Editing a nanobody against a clostridial anti-sigma factor

The target was an anti-sigma regulatory factor, a Ser/Thr protein kinase from Clostridia, with this sequence: MEDYSLQTILTSKIEAGDFSSGGEASSNLKEILRKLGVSSDIIRKIAIITYELEMNIIIHSVGGKLKARVSPQVVKVIATDKGPGIEDVDKAFQPGFSTASDSIREMGFGAGMGLCNIKQCSDQLDVETELNVGTTIVASICL

The binder was a nanobody, which started as: QVQLVESGGGLVQPGRSLRLSCAASGYTVGRLNNAWYRQAPGKQRELVASINFLGMTGYADSVKGRFTISRDNGKNTVYLQMNSLKPEDTAVYYCNVIFGNYWGQGTQVTVSS

The predicted pose of the binder on its target:
């Protein structure tokens, strides 16, 4: 489905292993949305989504791109990488460490929790992935 | 180039307090998720406290109400305030970023009479 009313408000190239710039895309998008008058609760969700997508690219890929697009009705955060792909998409979205402290895991800590946080914060989540080629994730949040 | 240096450990009596520091370089503390872990002799390393890039905190049940994680973005440093220390808190404490790929050298905390 294509929405011609969407406007690109952020495009970031994310280098693998570049922790010195880590968190920058999420911080920038948060400020852009604040200036656009988006509610603080929605900004919080988008910031979490963007952080987890950015970290996936930095940690688990050979690099990628992060884009945010907006209309009056929706914000879309799009991450594309050329990493190893996701072997089992359904399993990847389940909580990773169910035996660890739930309060710490709810804050986005723990291996394998990034996709669960993204799903939890999104109104719609689309994943296209191929092993040893890459992954595209589109997270949509209604305004 | 991420480096984490813990300090502030020591030998203390039960009921006393310590404040651990983690000086970070190679990343901006306020933009990433940071955590403290500990490892007692013969046990697996366990997550103790966490602070995410939004400033939200989480704690293991065994330390909740006694330990406080915080950060100073101006000093690029993460802290763990440990109050009401118990012998079972004896461990090497490690600070960590990005779910376990970068660790400091650890600082020993010993709580004993």
């Amino acid at each position: 489905m294509e929405d011609y009313s969407l406007q690109t408000i952020l495009t970031s190239k994310i280098e693998a292993g570049d922790f010195s710039s880590g968190g920058e895309a999420s911080s920038n998008l948060k400020e852009i949305l604040r200036k656009l008058g988006v509610s603080s609760d929605i900004i919080r969700k988008i910031a979490i989504i963007t952080y987890e997508l950015e970290m996936n690219i930095i940690i688990h890929s050979v690099g990628g791109k992060l884009k945010a697009r907006v209309s009056p009705q929706v914000v879309k955060v799009i991450a594309t990488d050329k990493g190893p792909g996701i072997e089992d998409v359904d399993k990847a979205f389940q909580p990773g460490f169910s035996t660890a402290s739930d309060s710490i895991r709810e804050m986005g800590f723990g291996a394998g929790m990034g996709l669960c946080n993204i799903k939890q914060c999104s109104d719609q989540l689309d994943v296209e992935t191929e092993l040893n080629v890459g992954t595209t994730i589109v997270a949509s949040i209604c305004l | 180039q991420v480096q984490l240096v813990e300090s502030g450990g020591g030998l203390v009596q039960p009921g006393r307090s310590l404040r651990l520091s983690c000086a970070a370089s190679g990343y901006t503390v306020g933009r990433l998720n940071n955590a403290w872990y500990r490892q007692a002799p013969g046990k697996q390393r366990e997550l103790v406290a966490s602070i995410n890039f939004l400033g939200m905190t989480g704690y293991a049940d065994s330390v909740k109400g006694r330990f406080t994680i915080s950060r100073d973005n101006g000093k690029n440093t993460v802290y763990l305030q440990m109050n009401s220390l118990k012998p079972e808190d004896t461990a090497v404490y490690y600070c960590n970023v990005i779910f376990g790929n970068y660790w400091g050298q650890g600082t020993q905390v010993t709580v004993s009479s």

All the structures and binding effects described here were predicted by computer, and none was measured. Residues are numbered sequentially along each chain, not by an antibody scheme.

The site combined helices and loops. Target F19 met binder V2, Y27, I98 and Y102, while target S20 shared a backbone hydrogen bond with binder G26. Further along CDR1, the binder reached target G22, G23, E24, Y51 and M55. CDR2 lay against a target helix at A47, I48 and Y51, and all three CDRs touched target F109, in a loop. Each step was compared with the best design up to that point, the parent.

Step 1, L54→I in CDR2, reduced predicted binding. Leucine had rested against target I48, and with isoleucine the binder could not be placed reliably. The two side chains are equally large and both hydrophobic, so the difference probably lay in shape, since isoleucine branches closer to the backbone.

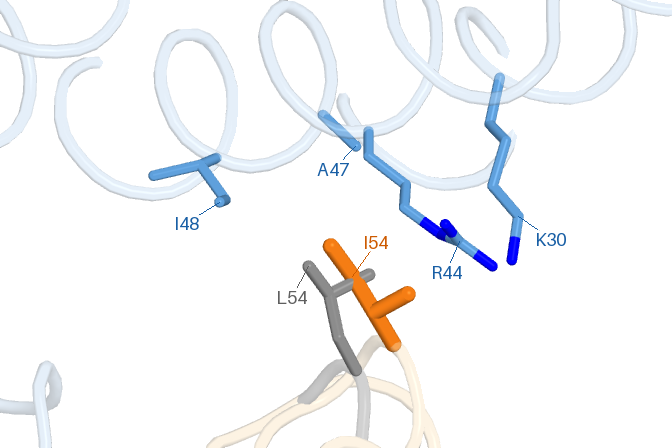
L54→I, with the old side chain in gray, the new one in orange, and target K30, R44, A47 and I48 in blue. Only one of the repeated predictions is pictured each time, with dashes for its possible hydrogen bonds; the description keeps to bonds found in a majority of the models.

Step 2 made F53→V next door and was predicted to destabilize the complex severely. The phenylalanine ring had covered target A47, I48 and Y51, and the variant gave no dependable arrangement. Valine was presumably too short to span that hydrophobic stretch of helix.

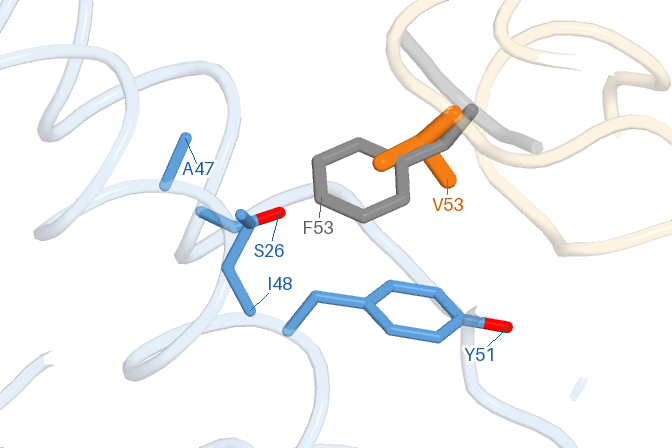
F53→V beside target S26, A47, I48 and Y51.

With R31→L in CDR1, the step 3 design was expected to be a weaker binder. Arginine had lain against target G23 and E24, whereas the leucine's position was uncertain. A positive side chain may have suited the acidic E24, although no salt bridge was identified.

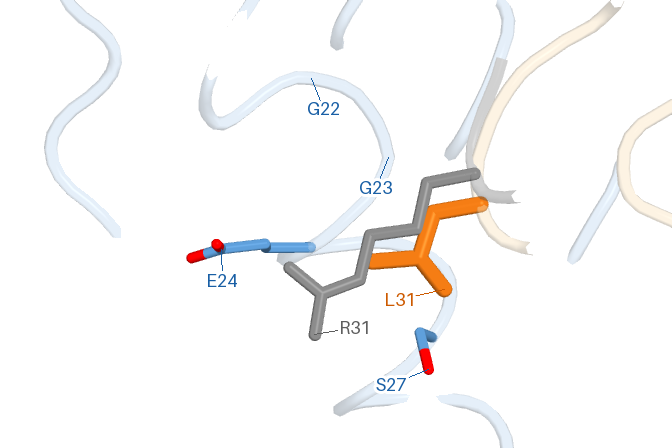
R31→L near target G22, G23, E24 and S27.

Step 4 tried F53→Y in CDR2, and predicted binding fell sharply. Tyrosine retained the ring that had met target A47, I48 and Y51, yet no trustworthy complex emerged. Its added hydroxyl may have lacked room or a hydrogen-bond partner.

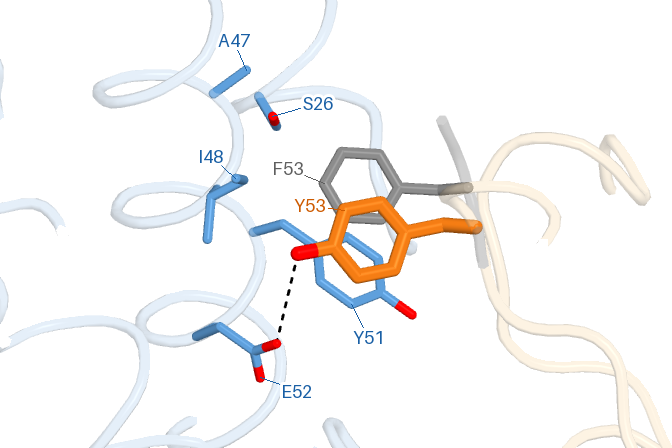
F53→Y with target A47, I48, Y51 and E52.

Step 5, L32→I in CDR1, was predicted to stabilize the complex, and this design became the parent. Leucine had touched target G22, Y51 and M55, while isoleucine kept G22 and M55 only. Those contacts did not explain the gain, though a side chain branched near the backbone may have suited the loop's conformation better.

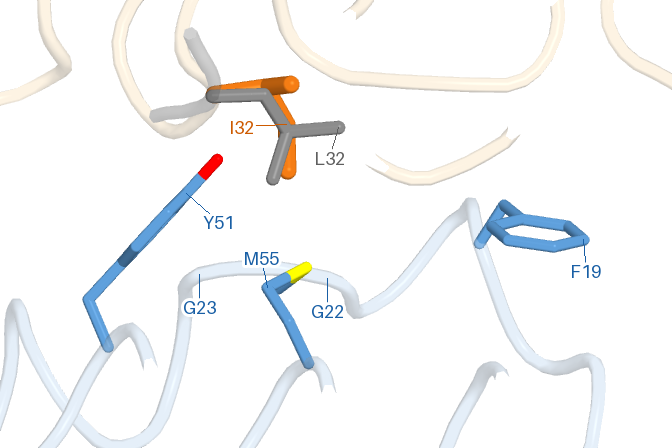
L32→I among target F19, G22, Y51 and M55.

In step 6, S50→L in CDR2 left predicted binding essentially unchanged, and the edit was not kept. Serine had contacted target F109, and leucine reached target I104 and M107 as well. Meanwhile, binder F99 lost its contact with target I59. The extra hydrophobic contact in one place may have been offset by the loss in another.

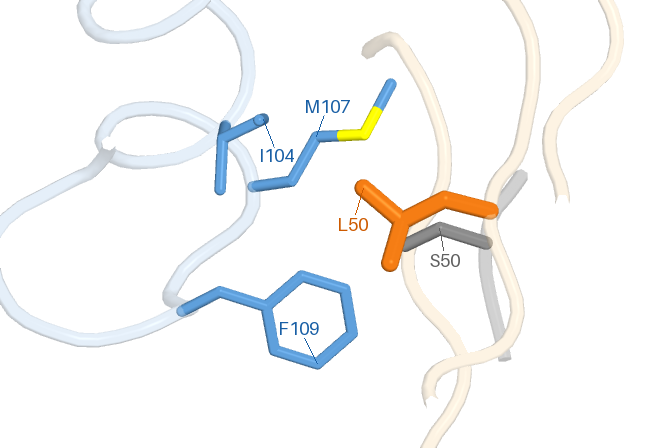
S50→L facing target I104, M107 and F109.

Step 7 combined Y27→S + F99→L, in CDR1 and CDR3, and the design was predicted to bind far more weakly. In this parent, binder Y27 only grazed target F19 and S20, while binder F99 sat against target F19, M55 and I59. The variant had no convincing placement. Removing both rings could have cost packing or loop support, but neither edit could be blamed individually.

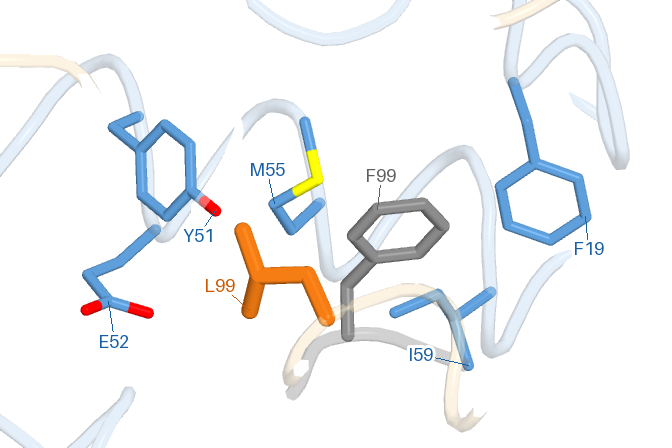
F99→L, with the variant laid onto the parent's pose, near target F19, Y51, M55 and I59.

N33→M in CDR1, step 8, greatly reduced predicted binding. Asparagine had nestled against target Y51 and F109, with a backbone hydrogen bond to Y51. The methionine variant could not be modelled with confidence. Its longer side chain may have disturbed the close approach that this bond required.

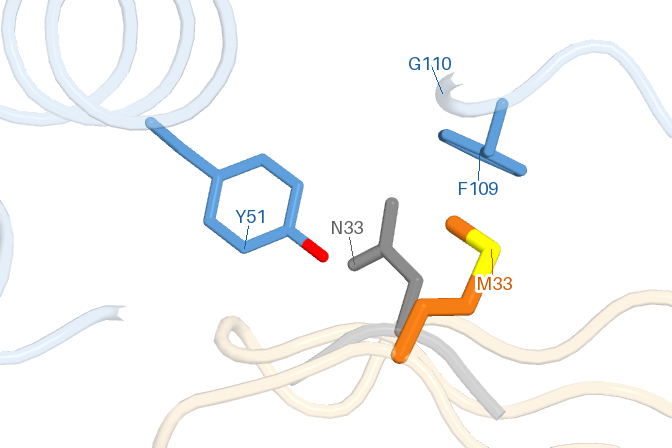
N33→M next to target Y51, F109 and G110.

Step 9 paired I32→R + F99→D, in CDR1 and CDR3, and was expected to give a much weaker binder. The isoleucine had contacted target G22 and M55, and the phenylalanine target F19, M55 and I59. No reliable structure showed where their replacements went. Both edits brought charge to a largely nonpolar surface, where shedding water would probably be costly.

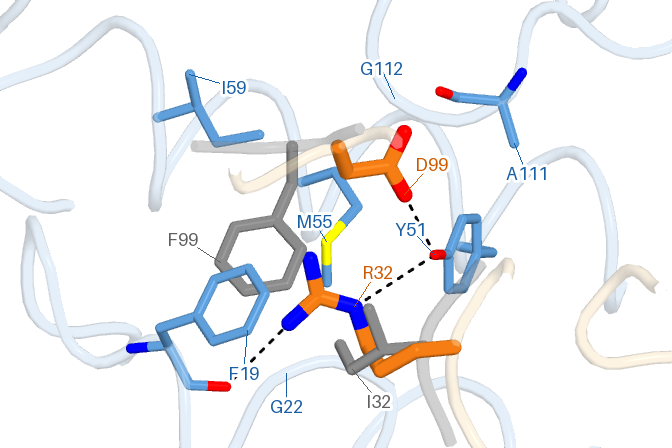
I32→R + F99→D around target F19, G22, M55 and I59.

Step 10, R31→F in CDR1, was predicted to destabilize the complex strongly. The arginine's contacts with target G23 and E24 gave way to an uncertain binding mode. With both leucine and phenylalanine disfavored, the likely lesson was that this spot beside a glutamate preferred a flexible, charged side chain to a hydrophobic one.

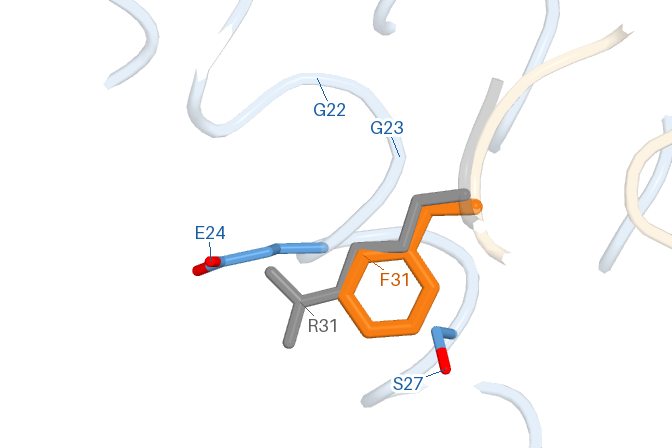
R31→F alongside target G22, G23, E24 and S27.

After N33→T in CDR1, the step 11 design was predicted to bind much more weakly. No clear geometry replaced the asparagine's fit against target Y51 and F109. Threonine is small and polar, so excess length could not account for both replacements tried here. The particular shape of asparagine, or its backbone preferences, seemed more likely to matter.

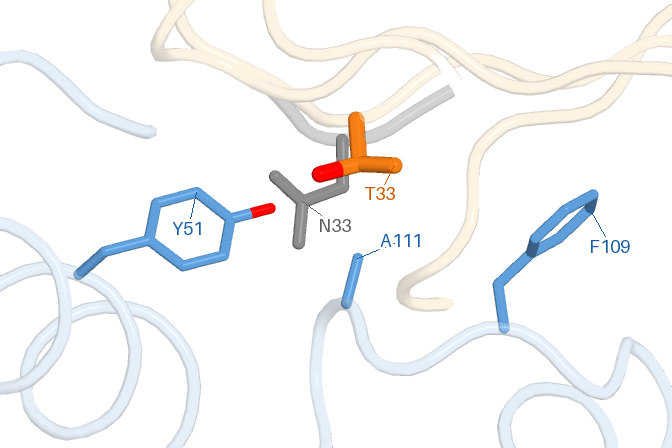
N33→T with target Y51, F109 and A111.

Step 12 made F99→G in CDR3, and predicted binding improved, giving a new parent. The ring had pressed against target F19, M55 and I59, whereas glycine only brushed I59. The binder shifted, bringing its V97 onto target F19 and taking its I32 off target M55. Removing bulk, or freeing the backbone, may have allowed a better overall seating. Leucine and aspartate had been tried here only alongside other edits, so they offered no clean comparison.

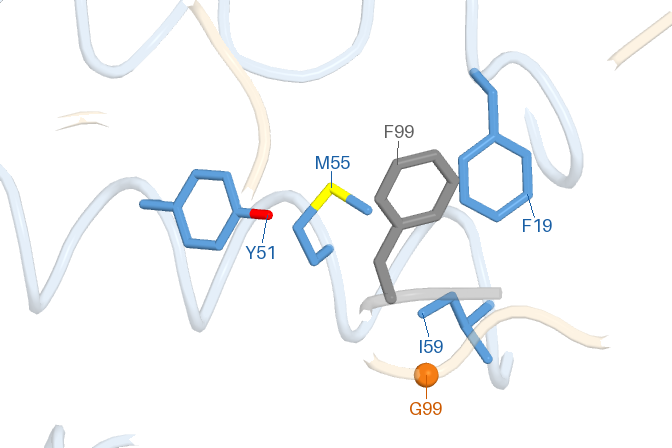
F99→G opposite target F19, Y51, M55 and I59.

Y59→F in CDR2, step 13, made no appreciable difference to predicted binding, and the parent stayed. Tyrosine had no persistent contact with the target, and phenylalanine just skimmed target M107. At the rim of the interface, the hydroxyl apparently mattered little.

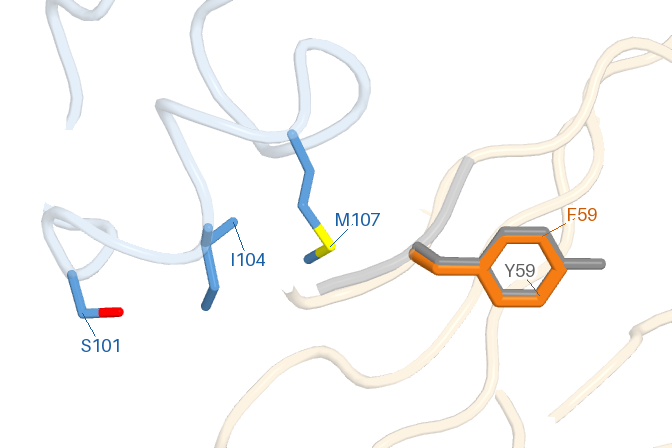
Y59→F near target S101, I104 and M107.

Step 14 joined F53→Y + I98→L, in CDR2 and CDR3, and predicted binding dropped steeply. Binder F53 had still covered target A47, I48 and Y51, while binder I98 scarcely reached target I59. The variant's placement was unresolved. Tyrosine was the likelier cause, given its effect alone on an earlier parent, but a contribution from the leucine could not be excluded.

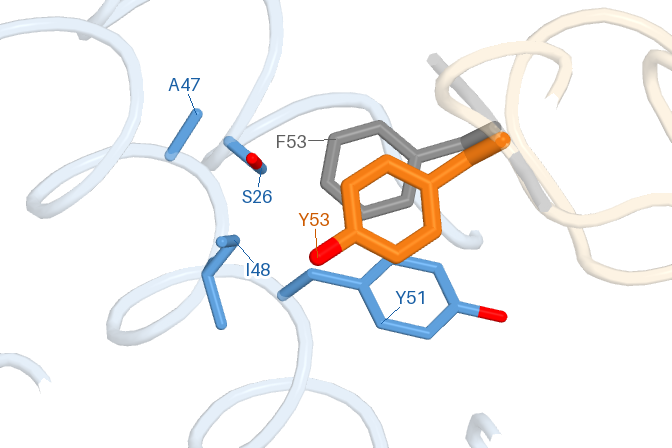
F53→Y against target S26, A47, I48 and Y51.

In step 15, I32→P + M56→G, in CDR1 and CDR2, was predicted to destabilize the complex greatly. Isoleucine had touched target G22 and methionine target F109, and the new contacts could not be established. Proline restricts the backbone and glycine loosens it, so either might have reshaped a binding loop.

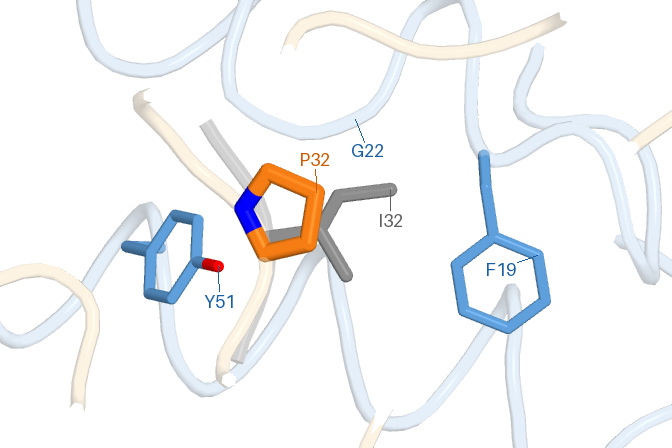
I32→P beside target F19, G22 and Y51.

Step 16 repeated L54→I in CDR2 on the current parent, and again the result was expected to be a weaker binder. This time the complex could be modelled, and isoleucine met target I48 as leucine had. The contacts therefore offered no explanation, but the same outcome on two parents suggested a preference for leucine's shape.

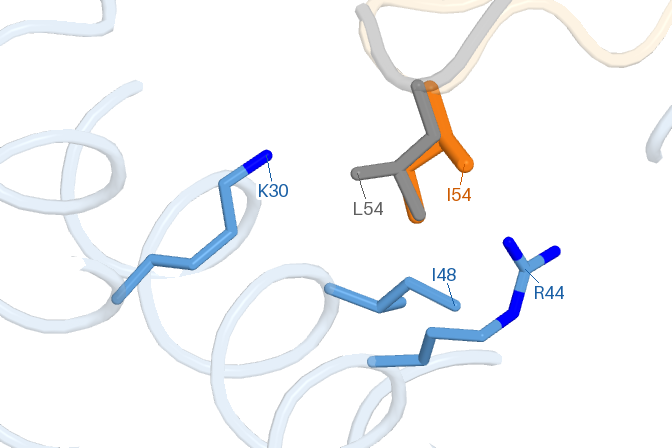
L54→I with target K30, R44 and I48.

Step 17 introduced M56→L + Y102→Q, in CDR2 and CDR3, and the design was predicted to bind more tightly, so both edits were kept. Methionine had leaned on target F109 and tyrosine on target F19. Neither replacement held a consistent target contact, and the binder shifted again. The gain may have come from that repositioning, but the contacts did not account for it, and neither edit was tested alone.

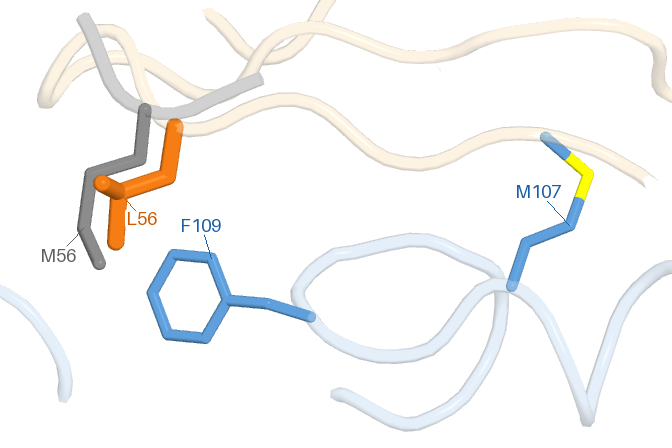
M56→L near target M107 and F109.

That design was the best overall. It carried L32→I + M56→L + F99→G + Y102→Q and was predicted to bind far more tightly than the starting nanobody, although confidence in its modelled interface was only moderate.

Its sequence was: QVQLVESGGGLVQPGRSLRLSCAASGYTVGRINNAWYRQAPGKQRELVASINFLGLTGYADSVKGRFTISRDNGKNTVYLQMNSLKPEDTAVYYCNVIGGNQWGQGTQVTVSS

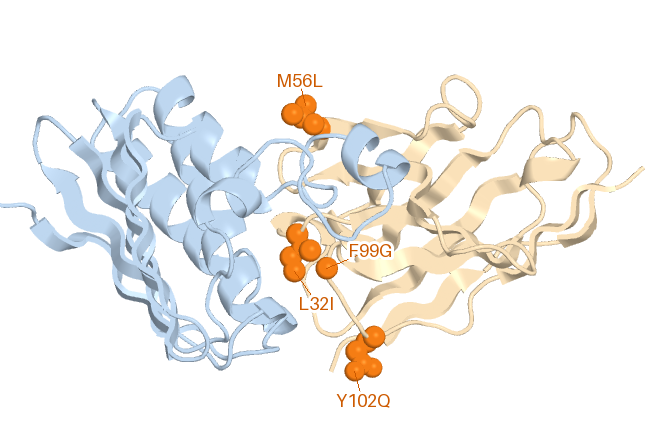
The whole final complex, with the target in pale blue, the binder in pale orange, and the side chains that differ from the start as orange spheres.

So what did this target want from a binder? Most clearly, the predictions favored phenylalanine at binder position 53, across target A47, I48 and Y51, and asparagine at 33, against target Y51 with a backbone hydrogen bond. They also favored leucine at 54 beside target R44 and I48, arginine at 31 by target G23, and isoleucine at 32 on target G22. Binder V2, Y27 and V97 gathered around target F19, binder G26 hydrogen-bonded to target S20, and binder N52 met target F109, though none of these was edited alone. Binder D61 ended up near target E106, a possible repulsion that went untested.

The predictions did not simply reward more contact. They preferred glycine to phenylalanine at binder position 99, favored leucine at 56 together with glutamine at 102, and were indifferent to the more hydrophobic residues tried at 50 and 59. They argued against shrinking or hydroxylating the ring at 53, against hydrophobic residues at 31, against methionine or threonine at 33, and against isoleucine at 54. On the less direct evidence of paired edits, they also discouraged placing charge against the nonpolar patch around target M55, and combining proline at binder position 32 with glycine at 56.